The surface covered by the binder took in a leucine-rich loop at the start of the target chain, the helix that follows it, and a few side chains from farther along the sequence. The target was a transporter from Litorivicinus lipolyticus, or possibly one domain of it, and the binder was a 65-residue minibinder with two helices. All structures were modeled, so every effect on binding is a prediction rather than a measurement.

Target sequence: MLLGLDPRLSPDLLHALASMGHGDSIALVDANYPAAAQATRLICARGFGLIDALQAVQSLLPLESASMPNAERPIHQKIQQCCKISVAPLPDSEFYSAVRGCFAIVATGAPELYGNVVLTKAAIGS

Starting binder: GSSSLPQYESEEEYEESREEGKEIFDEFEARGVFESDDRELIEEFYRKLEELFRKYGIEVEFELN

Predicted complex (target, then binder):
């Protein structure tokens, strides 16, 4: 087992996470989201559900903040249970504006509607 | 917090870095890094990744936990 690296981190995902500066964000989106049309940097992770992707990402990415759609679906309870920090539910316009501004978008295979989360890399205490 | 500076000067530069990263990843995967307790091999992998990112002006730290 590789110490400190989650085995679900693909080369592209690991590279993107390491490339992010503090304050950059990454979006994990469900299979229905038009990721290819909107991503500055697209990472394909169609083999993973949203929770799998979240677990992999937060194993490496120190989190300053997190947000999700304010749709109150079961997936949003699971996101909150999984995430190491509180996840702010946001109105659609605010949330999807944040997705479009992310450093990268991870296109998961998650079937859940509104199964999306935005994670912001912590500013390392400088 | 502080705002991040642009990490790469262009998307072409990002793609070059990504391809180099994939080569390092594939080499060390073939050497068994993901299935190994060999601390020296894992540290070599991390050092190679850090060297790659430093080439592009990006400072990263991979830590063993």

At the start, the binder's first helix lay along target P11, D12 and H15 and reached R41 and F103. Its second helix and nearby loops covered target L2, L3, L5, A18 and L60. Each candidate was built on the current lead, beginning with this design, and compared with it. Below, binder residues are given by position, and a label such as H15 always means a target residue.

The first candidate changed R to L at position 18, in the first helix, and Y to F at position 46, in the second. The arginine had formed a salt bridge with D12 and lain against H15; the tyrosine had hydrogen-bonded to the L3 backbone and touched L5. With these substitutions, the predicted hold on the target tightened, and the candidate became the current lead. The pose shifted, the leucine stayed against H15, and the phenylalanine met L5 and L60. The lysine at position 22 took over the D12 salt bridge, which may have made the arginine dispensable.

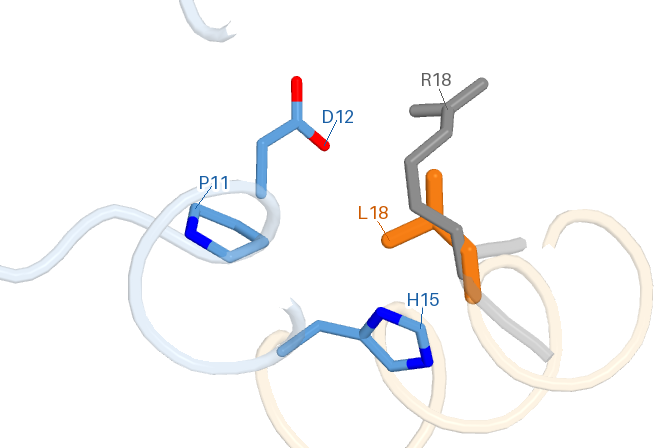
R to L at position 18 near target P11, D12 and H15, with the old side chain gray, the new one orange and target residues blue. In every panel, a dashed line is a polar contact in that particular model; the description keeps to bonds found in a majority of the models.

Next came L to K at position 18, which rested on H15, and K to E at position 22, the partner of D12. This variant was predicted to bind much less strongly. The new lysine still touched H15 but lacked the backbone hydrogen bond to it, while the glutamate put a negative charge beside D12. Replacing attraction with repulsion was a likely cause.

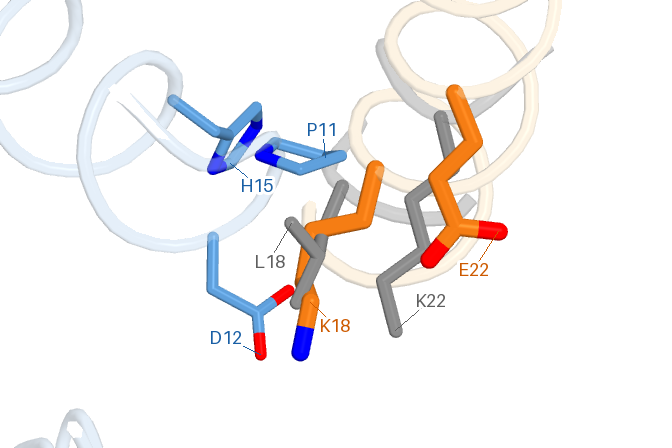
L to K at position 18 and K to E at position 22, near target P11, D12 and H15.

F to D at position 45, a second-helix contact with L5 and L14, was paired with L to I at position 64, which only grazed L60. The predicted outcome was a large loss of binding. No reliable placement emerged for the binder. Burying a carboxylate among leucines is costly, making the aspartate the more plausible culprit.

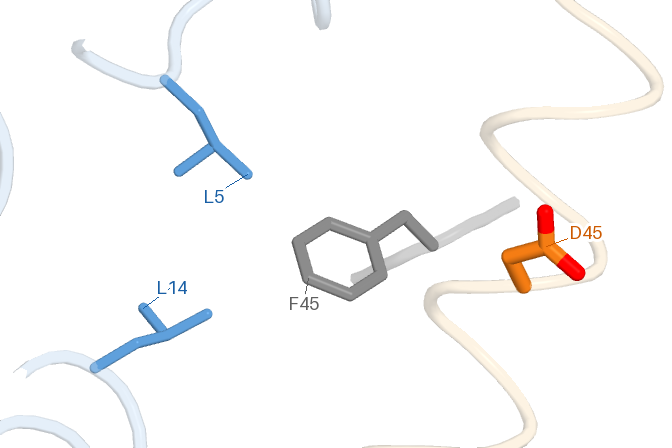
F to D at position 45, near target L5 and L14.

Another candidate combined E to R at position 11, in the first helix, with F to L at loop position 34. The glutamate had paired with R41, and the phenylalanine had covered L5, D6 and P7. These substitutions were expected to make a far looser binder than the current lead. In a shifted pose, the arginine found no stable partner and the leucine merely brushed L2. Both the missing salt bridge and the reduced coverage could have contributed.

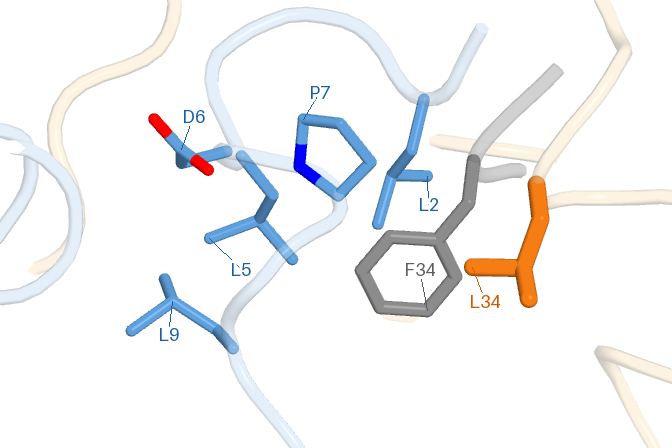
F to L at position 34, near target L2, L5, D6, P7 and L9.

E to I at position 11, the partner of R41, was tried with F to L at position 46, which contacted L5 and L60. Predicted binding strength was far below that of the current lead, and the pose was uncertain. Isoleucine cannot form a salt bridge, and leucine may have filled the hydrophobic patch less well.

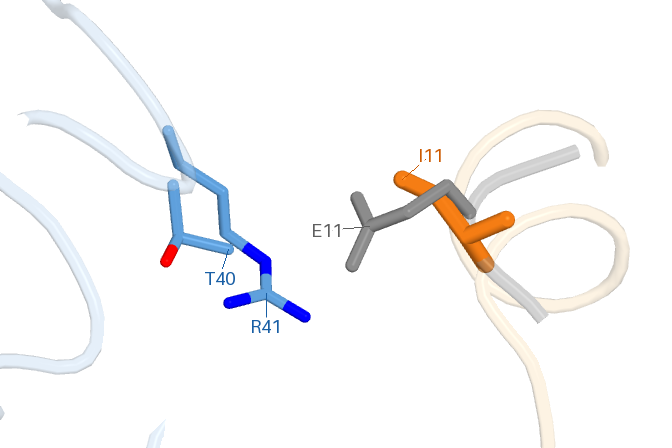
E to I at position 11, near target T40 and R41.

The following candidate carried L to M at position 18, R to E at position 39, F to Y at position 46 and L to I at position 49. Position 39 had no lasting target contact; the others touched H15, L5 with L60, and L14, respectively. With this set, the modeled hold loosened sharply. No dependable pose was available to show why.

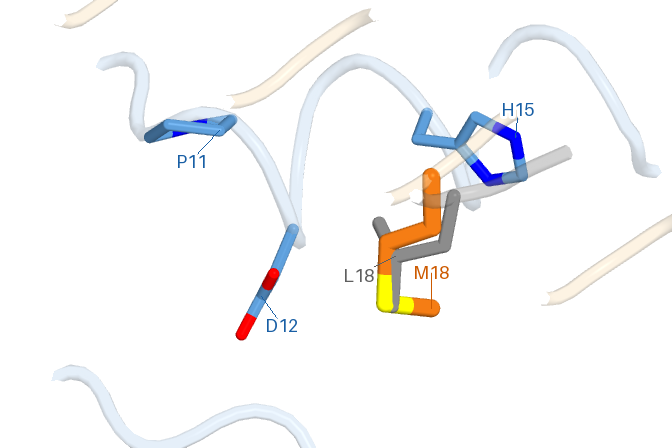
L to M at position 18, near target P11, D12 and H15.

S to N at position 4 and Y to F at position 8, in the binder's opening loop, accompanied K to H at position 22 and F to W at position 25, in the first helix. The serine had no consistent contact, the tyrosine hydrogen-bonded to S19, the lysine paired with D12, and the phenylalanine touched S10 and P11. The variant was predicted to bind more strongly, and it became the current lead. The asparagine hydrogen-bonded to the G23 backbone, position 8 stayed against S19, and the histidine met P11 while hydrogen-bonding to D12. The tryptophan spread across L9, S10, P11 and L14. Its broader ring plausibly buried more nonpolar surface, though no substitution was tested alone.

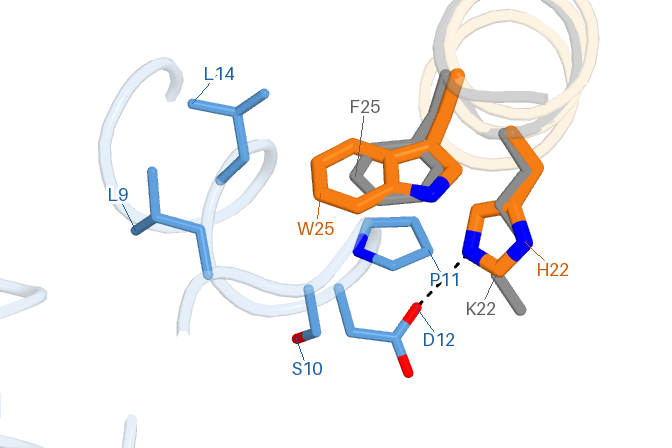
F to W at position 25 and K to H at position 22, near target L9, S10, P11, D12 and L14.

The next substitutions were N to K at position 4, W to V at position 25, V to L at position 33 and F to R at position 62. The old residues had touched, in order, G23, the patch around P11, L5, and a cluster of L14, L17, A18 and L60. The computed outcome was a large loss of binding, with no trustworthy pose. Shrinking one aromatic anchor and putting a charge in place of another probably removed much hydrophobic contact.

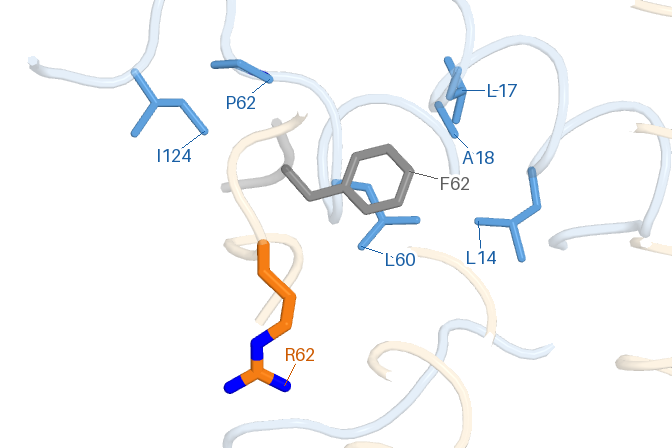
F to R at position 62, with the variant laid onto the earlier pose, near target L14, L17, A18, L60, P62 and I124.

Y to F at position 14, a first-helix contact with H15, S19, R41 and F103, came with H to Y at position 22, beside P11 and D12. The pair was predicted to make the binder far looser, and the complex could not be modeled with confidence. The larger tyrosine may have fitted poorly beside D12, but the cause remained unresolved.

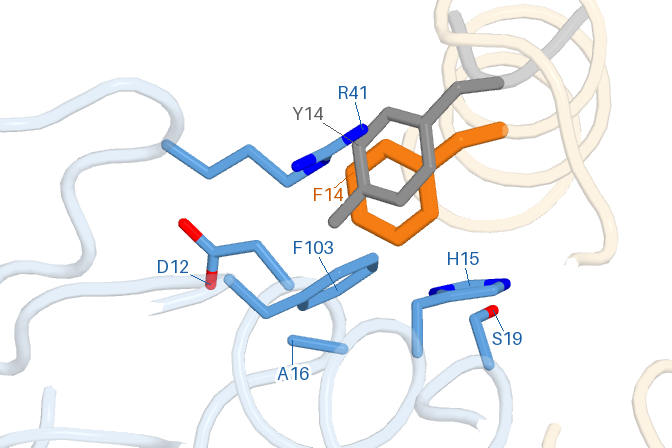
Y to F at position 14, near target D12, H15, A16, S19, R41 and F103.

A further candidate made G to S at position 1, F to L at position 8, W to F at position 25 and E to R at position 61. The glycine had no regular partner, the phenylalanine touched S19, the tryptophan spanned L9 to L14, and position 61 made a backbone hydrogen bond to K121. Modeled binding strength seemed much lower than for the current lead. The serine stayed unengaged and the arginine lay against I124. The leucine scarcely reached S19 and the new phenylalanine missed L9, suggesting that smaller side chains covered too little.

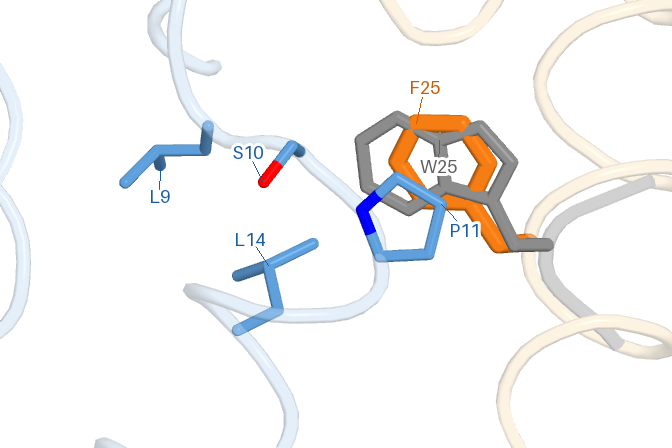
W to F at position 25, near target L9, S10, P11 and L14.

P to G at loop position 6 and G to I at position 21, in the first helix, replaced residues without persistent target contacts. With both, the predicted hold tightened, and this candidate became the current lead. The pose shifted, the isoleucine settled against H15, and the glycine sat lightly by S19, M20, G21, D24 and F103. Backbone hydrogen bonds appeared from position 4 to R41 and from position 7 to S19. Glycine may have let the loop approach more closely while isoleucine filled a gap.

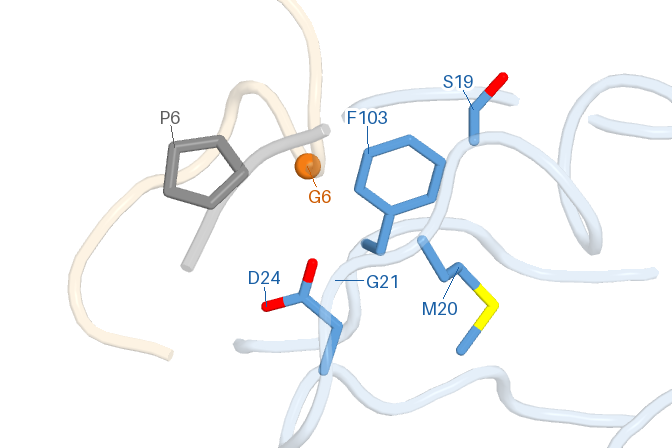
P to G at position 6, with the old binder laid onto the new pose, near target S19, M20, G21, D24 and F103.

Y to Q at position 14, over H15, S19, R41 and F103, was combined with V to I at loop position 33, which only skimmed L2. The variant was expected to bind about as strongly, and the current lead was kept. The glutamine made just faint contact with H15 and R41. In the shifted pose, however, position 33 reached L5 and position 21 gained P11 and L14, perhaps offsetting the lost ring.

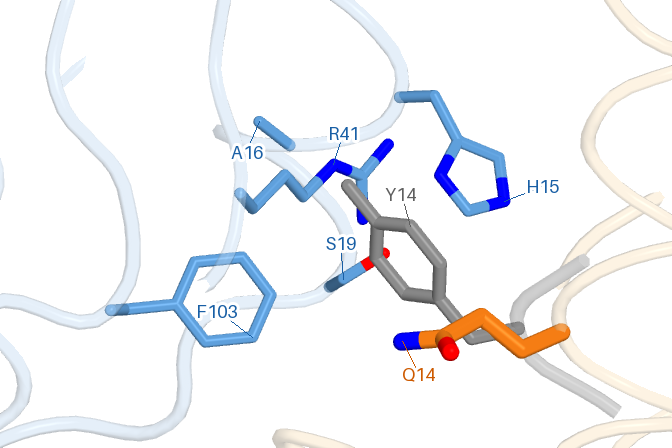
Y to Q at position 14, near target H15, A16, S19, R41 and F103.

Then came L to N at position 18, W to R at position 25, F to W at position 34 and F to Y at position 62. Position 18 had touched D12 and H15, position 34 had met M1 and L2, and positions 25 and 62 both contacted L14. The expected outcome was a large loss of binding. The asparagine hydrogen-bonded to D12 and H15, and the new tryptophan covered L5, D6 and P7. Yet positions 25, 53 and 62 all lost L14, so the added polar bonds apparently could not repay the lost hydrophobic contact.

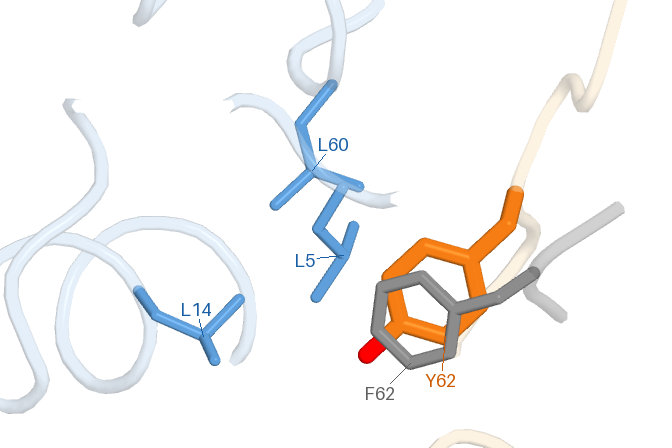
F to Y at position 62, with the old binder laid onto the new pose, near target L5, L14 and L60.

Q to L at position 7 was joined by L to S at position 52, V to I at position 60 and L to I at position 64. The glutamine had hydrogen-bonded to the A18 and M20 backbones, position 52 had no settled contact, and loop positions 60 and 64 touched A18 and L3. The set was predicted to make a tighter binder, and it became the current lead. The new leucine kept the backbone bond to S19 and lay across S19, M20 and G21. Position 52 stayed free, position 60 kept A18, and position 64 moved to L2. Position 65 gained a backbone bond to L2, and the tryptophan at position 25 gained L5 and L9. The benefit may have been spread across these changes.

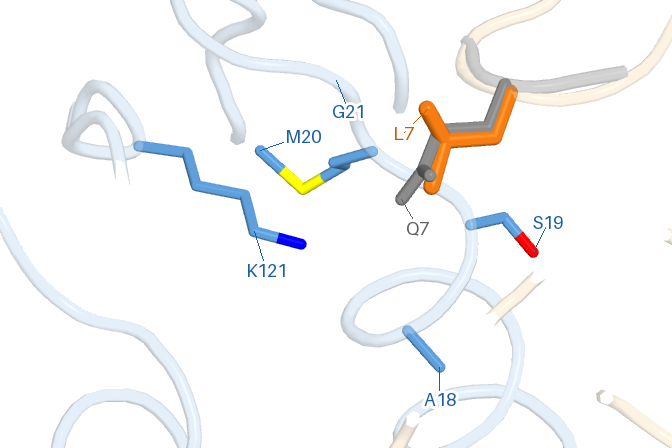
Q to L at position 7, near target A18, S19, M20, G21 and K121.

G to L at position 6, lightly touching the S19 region, was paired with S to N at position 17, a first-helix hydrogen-bond partner of H15. Predicted binding strength fell far below that of the current lead. The asparagine preserved the H15 contacts, but the leucine found no firm partner, and the loop's backbone bonds to R41 and S19 disappeared. A side chain at position 6 probably disturbed the loop's fit.

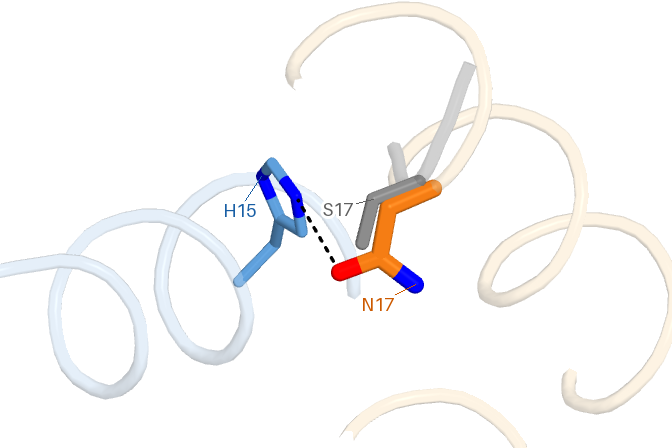
S to N at position 17, near target H15.

Another set comprised E to Y at position 11, V to W at position 33, F to V at position 34 and N to I at position 65. The glutamate had paired with R41, positions 33 and 34 had lain by L3, and the asparagine had hydrogen-bonded to the L2 and L3 backbones. With these substitutions, the computed hold loosened. The tryptophan reached L5 and the isoleucine touched L3, but the valine only brushed P7 and the tyrosine had no stable contact. Losing polar anchors at both ends of the site was a plausible reason.

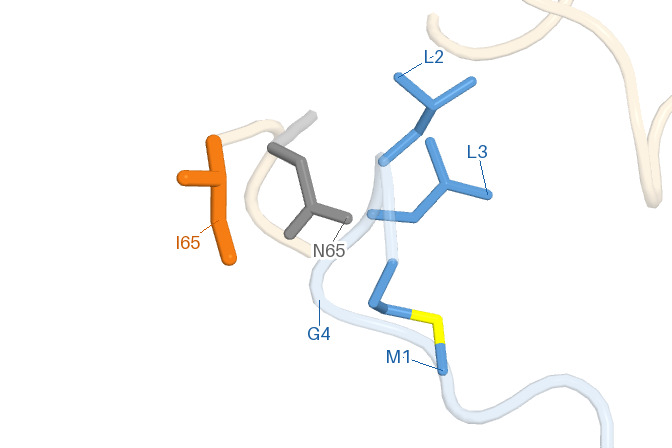
N to I at position 65, near target M1, L2, L3 and G4.

L to I at position 5 and G to R at position 6 came with L to T at position 18 and I to V at position 42. The first two had lightly touched F103 and its surroundings, position 18 rested on H15, and position 42 covered L2 and L3 from the second helix. This variant was predicted to bind much less strongly. The threonine added a hydrogen bond to H15, but the valine lost L2 and positions 5 and 6 disengaged. The backbone bonds to R41 and S19 vanished again, consistent with a loop that needed glycine.

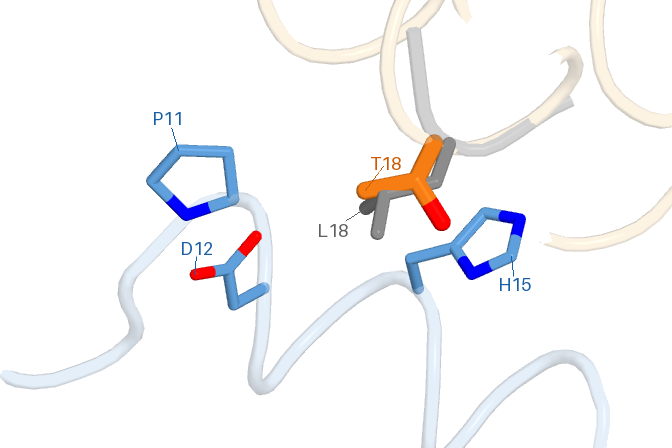
L to T at position 18, near target P11, D12 and H15.

G to M at position 6, near S19 and F103, was tried with I to Y at position 21, which touched P11 and H15. The predicted outcome was a large loss of binding. The methionine reached F103 and the tyrosine added L14, but position 4 lost its backbone bond to R41, position 17 lay less closely against H15, and position 25 lost L5. The bulkier residues may have displaced their neighbors.

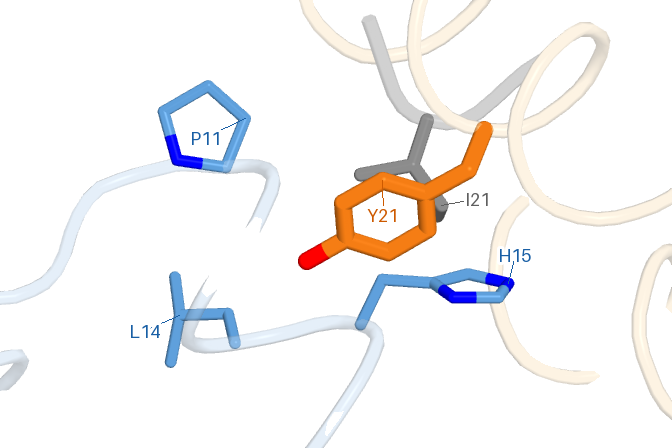
I to Y at position 21, near target P11, L14 and H15.

The best design overall was the candidate that introduced leucine at position 7, on top of the substitutions retained from earlier leads. It had a confidently modeled interface and was predicted to bind far more strongly than the starting binder.

Final binder: GSSNLGLFESEEEYEESLEEIHEIWDEFEARGVFESDDRELIEEFFRKLEESFRKYGIEIEFEIN

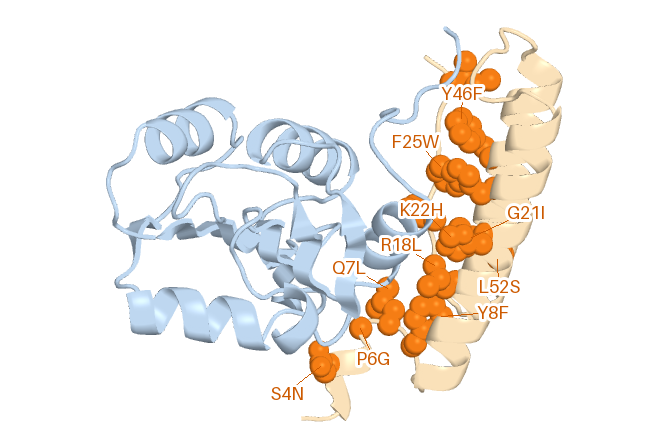
The final complex, with the target pale blue, the binder pale orange and side chains that differ from the start as orange spheres.

Because substitutions always came in groups, preferences at single positions remained inferences. The predictions favored broad hydrophobic coverage of L2, L3, L5, P11, L14 and L60, supplied by tryptophan at position 25, phenylalanine at positions 34, 45, 46, 53 and 62, and isoleucine at positions 42 and 64. Around H15, they favored leucine at position 18 and isoleucine at position 21, while the tyrosine at position 14 appeared replaceable in at least one setting. Near S19, they favored glycine at position 6, followed by leucine and phenylalanine, with the loop backbone close enough to hydrogen-bond to the target. The preferred polar anchors were glutamate at position 11 for R41, histidine at position 22 for D12, and asparagine at position 65 for the backbone of L2 and L3. The predictions argued against a negative charge beside D12, charged or smaller residues in place of the aromatic anchors at positions 25, 45 and 62, and bulk at position 6.